Q: The target is a nucleotidyltransferase domain-containing protein from the PVC group: MIMRQVQQYVDRLADQFHPERVILFGSMAEGRATADSDVDLMVVMAGAQNGADRALEIRRRIPRSFPLDLIVKTPGEVRRGVQDRDGFICSVLERGKVLYEKRR

The starting nanobody is: EVQLQASGGGLVQPGGSLRLSCAASGIIFSDYSNSWYRQAPGKQREVVATIFASGLILYQDSVEGRFTISRDMAKNTVYLQMNSLKPEDTAVYFCNAFQISDTSKQYWGQGTQVTVSS

Predicted starting complex, target first:
């Protein structure tokens, strides 16, 4: 039920911003969500620079009906995290649920 | 005892293809993530491709579009299909199985040599 709303949000995000991937992580992805849990999304998107600014832009342009924590990373940042075994990035990739992935 | 056995290397001309295989015993890959690494002479070992337990796949920039990582869970085997090979792909290739949540669960295969002659 909430997952349908989340998927609709991700579909609109993908349509407007064309990310490589959108990954659900945190308690909701791991089946431990409570009524107070945020929806945690990592958006992997090409482009330079400041992921926090990009996250604010996405939140501004795409309305949502649920609490959302949104983190934006470039593909390079994700690859570097994997190479360095960064605990956060690797845990998202290992335990997250892919809600959108660009083909090609 | 956990063992990972990598195979499928060889000598190939530029533009050619090879398929590497890494079969496991002593563990079952379903709860693991797998990477292929490579190490060229005089260089540090680098990650080439990873398939995470979630099913998500990542590639090094230099191989994306040419290499494909996959798994066959029935055969407990991870593969690396390498197309459009270049001399700079020459290296010893290693397979790996790991869990981020438990750093004691990291296993390496012996390497298989890939040589791309120019």
């Amino acid at each position: 039920m909430i997952m349908r709303q989340v998927q609709q949000y991700v579909d609109r995000l993908a349509d407007q911003f064309h990310p490589e991937r959108v990954i659900l992580f945190g308690s909701m992805a791991e089946g431990r969500a409570t009524a107070d849990s945020d929806v945690d999304l990592m958006v992997v998107m090409a482009g330079a620079q400041n992921g926090a600014d990009r996250a604010l832009e996405i939140r501004r342009r795409i309305p949502r009906s649920f609490p959302l924590d949104l983190i934006v990373k470039t593909p390079g940042e994700v690859r570097r995290g994997v190479q360095d075994r960064d605990g956060f990035i690797c845990s998202v990739l290992e335990r997250g649920k892919v809600l959108y992935e660009k083909r090609r | 005892e956990v063992q990972l056995q990598a195979s499928g290397g060889g000598l190939v001309q530029p533009g050619g293809s090879l398929r590497l295989s890494c079969a496991a015993s002593g563990i079952i890959f379903s709860d693991y993530s797998n990477s292929w690494y490579r190490q060229a002479p005089g260089k540090q070992r680098e990650v080439v491709a990873t398939i995470f337990a979630s099913g998500l796949i990542l590639y090094q920039d230099s191989v994306e579009g040419r290499f494909t990582i996959s798994r066959d869970m029935a055969k407990n085997t991870v593969y690396l299909q390498m197309n459009s090979l270049k001399p700079e792909d020459t290296a010893v290739y290693f397979c790996n199985a790991f869990q981020i949540s438990d750093t004691s669960k990291q296993y390496w295969g012996q390497g298989t040599q890939v040589t791309v002659s120019s």

How does it sit?

A: Structures and binding changes here are computed predictions, not laboratory measurements. Numbering runs sequentially along each chain, without an antibody scheme.

In CDR2, F52 and L56 cover a hydrophobic patch of target V82, L93 and V98, while S54 hydrogen-bonds to the target backbone. In CDR3, I100 meets target C90 and E94, and F98 and Q106 join framework Y37 around target R85. Framework V47 touches target Q83, and D61 forms a salt bridge with target R79.

Q: What do L56E in CDR2 and F98Y in CDR3 do together?

A: Predicted binding is greatly reduced. L56 lies against target L93 and V98, and F98 against target R85, but the candidate cannot be placed reliably. A charge on that hydrophobic patch may be costly, though neither mutation is tested alone.

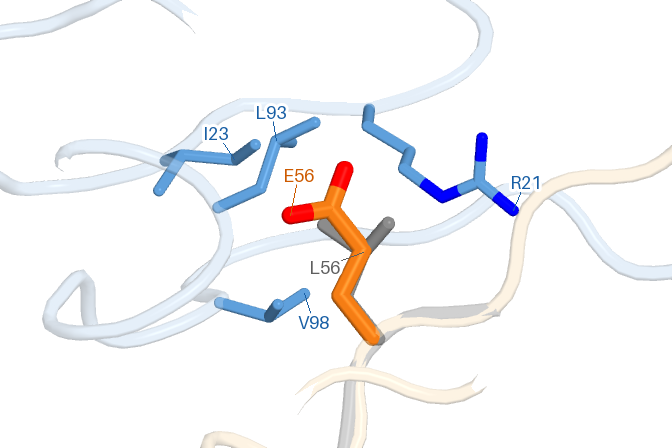
L56E laid onto the earlier pose near target R21, I23, L93 and V98, with the old side chain gray, the new one orange and target residues blue. The close-ups each come from a single predicted structure, whose polar contacts are dashed; only those that persist from model to model count as bonds in the text.

Q: What about L58G in CDR2?

A: It ranks lower than the start. L58 only grazes target R21, V78, V82 and L93, yet with glycine the binding arrangement becomes uncertain. Losing that light cover, or loosening the backbone, could be responsible.

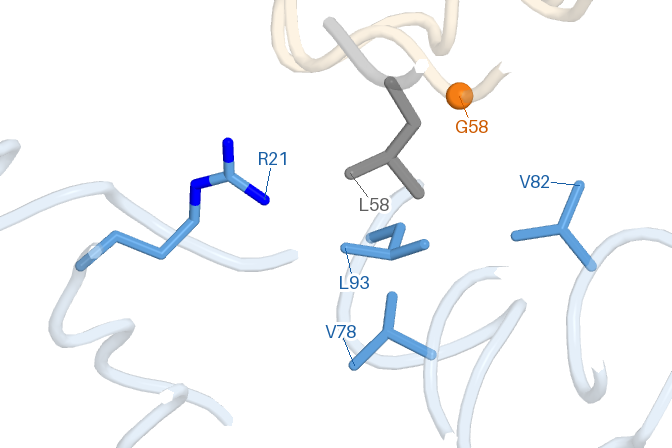
L58G beside target R21, V78, V82 and L93.

Q: And I57W, next door?

A: The calculation disfavors it. I57 just brushes target R21, and the candidate has no dependable pose. Tryptophan may be too bulky, but the contacts do not settle this.

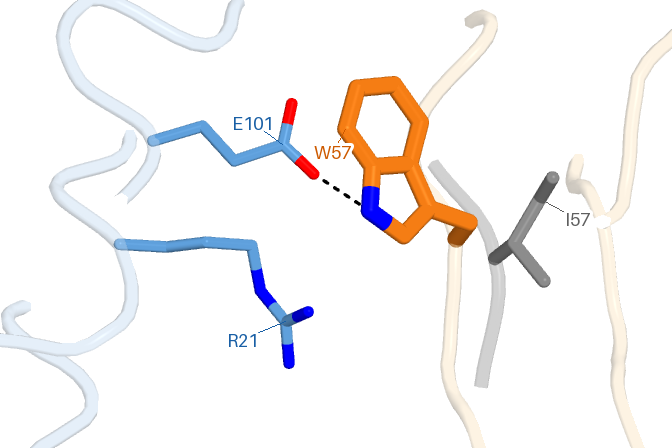
I57W near target R21 and E101.

Q: How does L58F fare?

A: Predicted affinity is higher, making this the best design so far. Where leucine makes glancing contact, phenylalanine rests against target V78, V82 and L93, probably covering these nonpolar helical residues better. Binder F52 also gains contact with target C90.

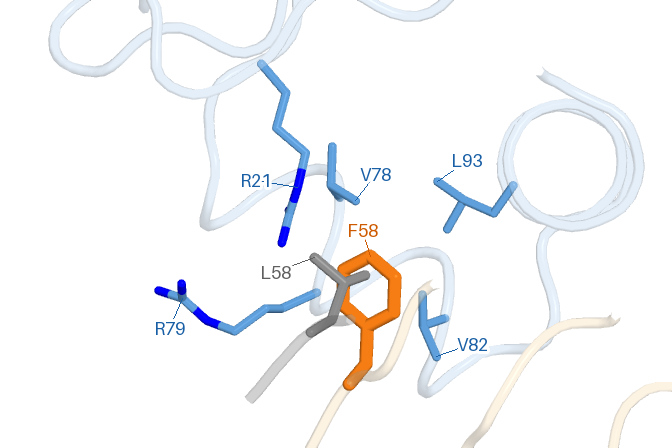
L58F with target V78, V82 and L93.

Q: Suppose CDR2 then takes L56W and F58Y?

A: That candidate ranks far lower, so L56 and F58 stay. L56 contacts target R21, L93 and V98, and F58 contacts target V78, V82 and L93; their replacements yield no trustworthy placement. Crowding by tryptophan or burial of tyrosine's hydroxyl could each contribute.

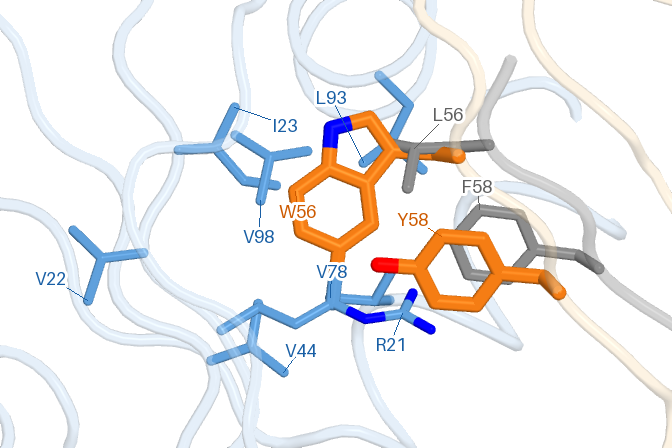
L56W and F58Y among target R21, I23, V78, L93 and V98.

Q: What does A53S in CDR2 do?

A: Predicted binding is essentially unchanged, and alanine stays. A53 skims target E94, whereas serine hydrogen-bonds to its backbone. The bond may only repay the cost of taking the hydroxyl out of water.

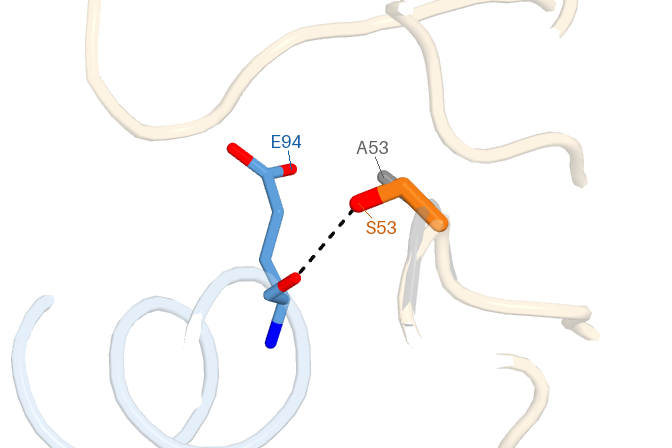
A53S beside target E94.

Q: And F98M in CDR3?

A: It is predicted to diminish binding sharply and is dropped. F98 lies against target R85, while methionine leaves the pose unresolved. A flat ring probably suits arginine's planar, charged group better than a flexible chain does.

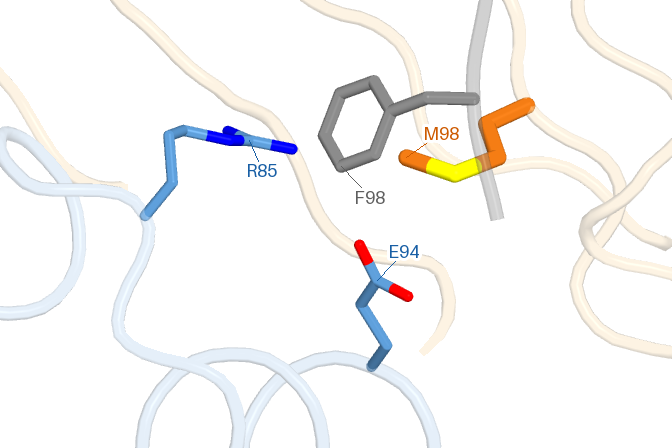
F98M near target R85 and E94.

Q: What about I100V with S101T, both in CDR3?

A: The calculation favors the pair, and both carry forward. Valine keeps isoleucine's contacts with target C90, S91 and E94, including the backbone hydrogen bond to E94. Threonine keeps serine's hydrogen bond to target R95 and also leans against it. Its extra methyl may help, though this candidate cannot separate the mutations.

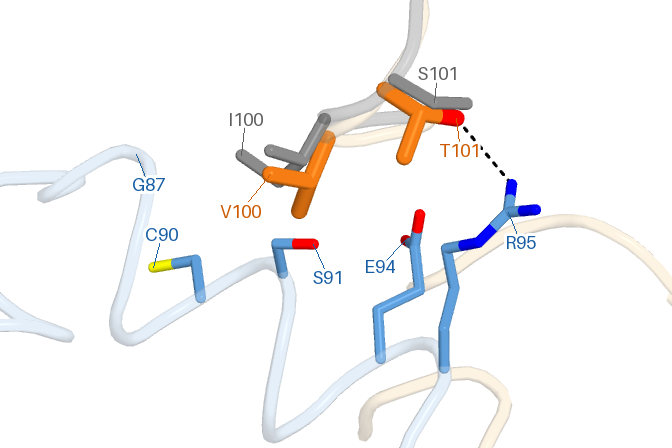
I100V and S101T with target C90, S91, E94 and R95.

Q: How do F98W and Q106D fare in the same loop?

A: Predicted binding is improved, and both are kept. By now, F98 only lightly touches target R85 and E94, and Q106 has no consistent partner. Tryptophan presses against target R85 and C90, while aspartate forms a salt bridge with R85. Binder N96 gains a hydrogen bond to that arginine, though T101 loses its bond to target R95. A broad ring and a negative charge plausibly suit R85 together.

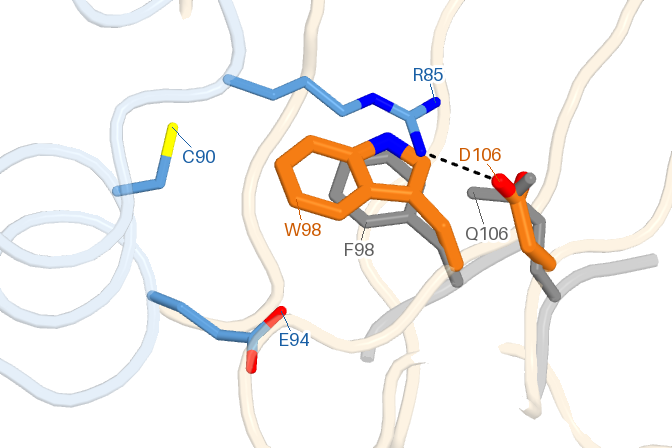
F98W and Q106D around target R85, C90 and E94.

Q: Back in CDR2, what does L56I do?

A: It is predicted to boost binding and joins the best design so far. Isoleucine retains target L93 and V98 and trades target R21 for I23, perhaps a better nonpolar match. Binder V47 and I57 gain backbone hydrogen bonds to target Q83 and R21, respectively. Binder S54 gains packing against target R95 as T101 loses it, and F58 loses target L93.

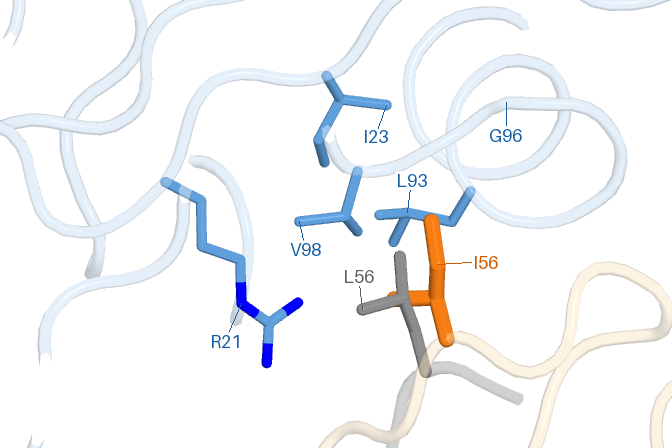
L56I among target R21, I23, L93 and V98.

Q: And N96Y in CDR3?

A: Predicted affinity is much lower, so asparagine stays. Both residues hydrogen-bond to target R85, but with tyrosine, binder Y37 loses its bond to R85, V47 its bond to target Q83, and S54 its packing against target R95. Although F58 regains target L93, the larger side chain seems to disturb the surrounding network.

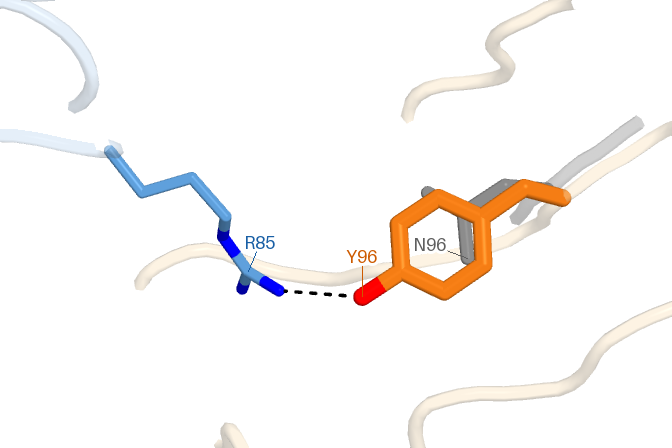
N96Y beside target R85.

Q: What happens with V100R in CDR3?

A: It ranks about level, and valine remains. Arginine keeps contact with target C90 and S91, and replaces valine's packing and backbone bond at target E94 with a salt bridge. Nearby positive charge from target R95 may offset this. Binder S33 also loses a hydrogen bond to target E94, and I56 loses target I23.

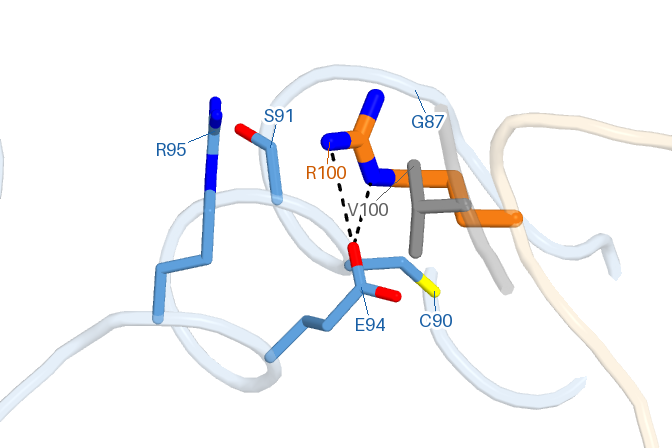
V100R near target C90, S91, E94 and R95.

Q: What about F58I in CDR2?

A: This ranks higher and becomes the best design so far. Isoleucine holds the ring's current contacts with target V78, R79 and V82 and adds L93, while binder S54 loses packing against target R95. Shape appears to matter more here than size.

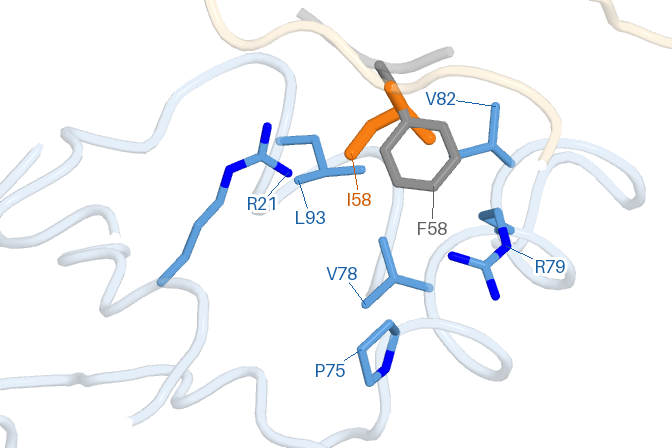
F58I with target V78, R79, V82 and L93.

Q: And the neighboring mutation Y59F?

A: Predicted affinity hardly moves, so tyrosine stays. Either ring only grazes target R79, suggesting the hydroxyl contributes little.

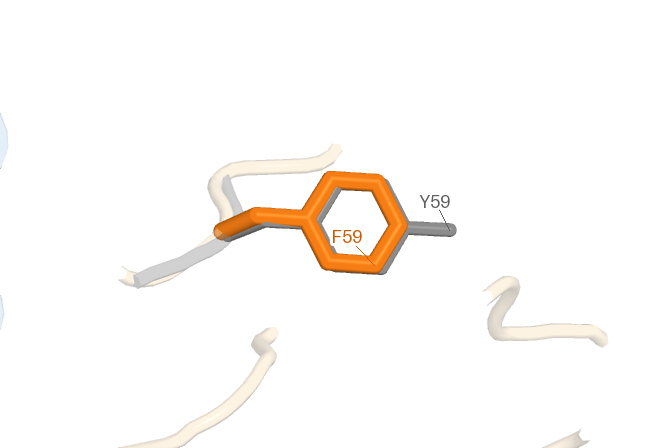
Y59F, with no target residue close enough to be drawn.

Q: What if V100I restores the original CDR3 residue?

A: The calculation shows no clear preference, and valine is retained. Isoleucine keeps valine's contacts and adds target R85 and G87, while binder S33 loses its bond to target E94. The tie hints that S101T mattered more in the earlier pair, although the surroundings have since changed.

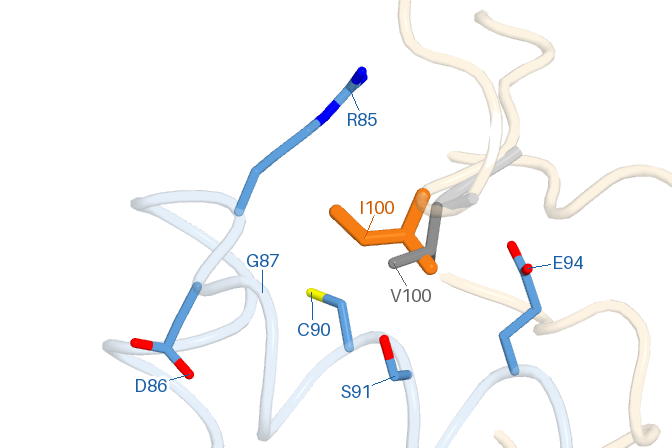
V100I among target R85, G87, C90, S91 and E94.

Q: And S33A in CDR1?

A: Predicted binding is about the same, and serine stays. Alanine gives up the hydrogen bond to target E94 and merely brushes it. Binder A53 gains a backbone bond to E94 as V100 loses one, so rearrangement may compensate.

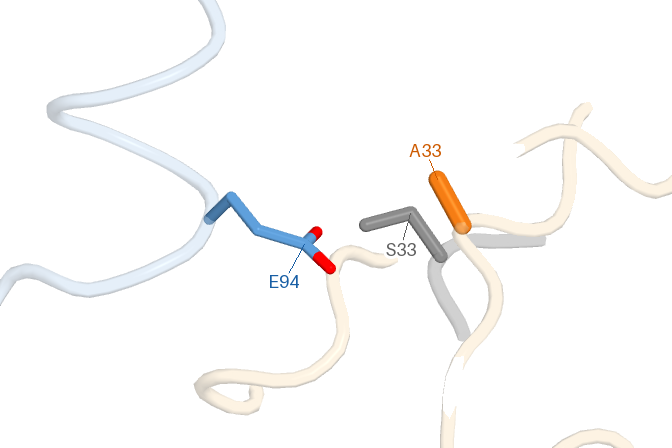
S33A beside target E94.

Q: Which design is best overall?

A: The one carrying L56I, L58I, F98W, I100V, S101T and Q106D ranks far higher than the start, with a confidently predicted interface: EVQLQASGGGLVQPGGSLRLSCAASGIIFSDYSNSWYRQAPGKQREVVATIFASGIIIYQDSVEGRFTISRDMAKNTVYLQMNSLKPEDTAVYFCNAWQVTDTSKDYWGQGTQVTVSS

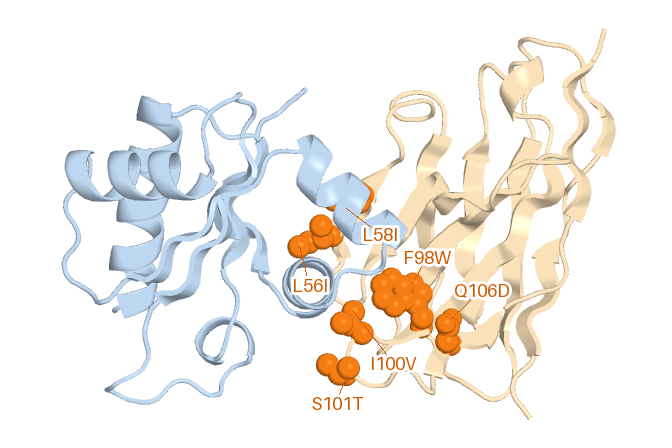
The final complex, with the target pale blue, the binder pale orange and side chains that differ from the start as orange spheres.

Q: What does this target want from a binder?

A: The predictions favor branched hydrophobic side chains at binder positions 56 and 58, which join F52 in covering target I23, V78, V82, L93 and V98. Around target R85, they favor aromatic W98 paired with acidic D106, plus hydrogen bonds from Y37 and compact N96. Along target C90 to R95, they favor valine or isoleucine at binder position 100 alongside T101, with S54 bonding to the target backbone.

They disfavor glycine at 58, tryptophan at 57, methionine at 98 and tyrosine at 96, as well as the pairs L56E with F98Y and L56W with F58Y. An added polar contact, as at 53 or 100, brings no clear predicted gain by itself.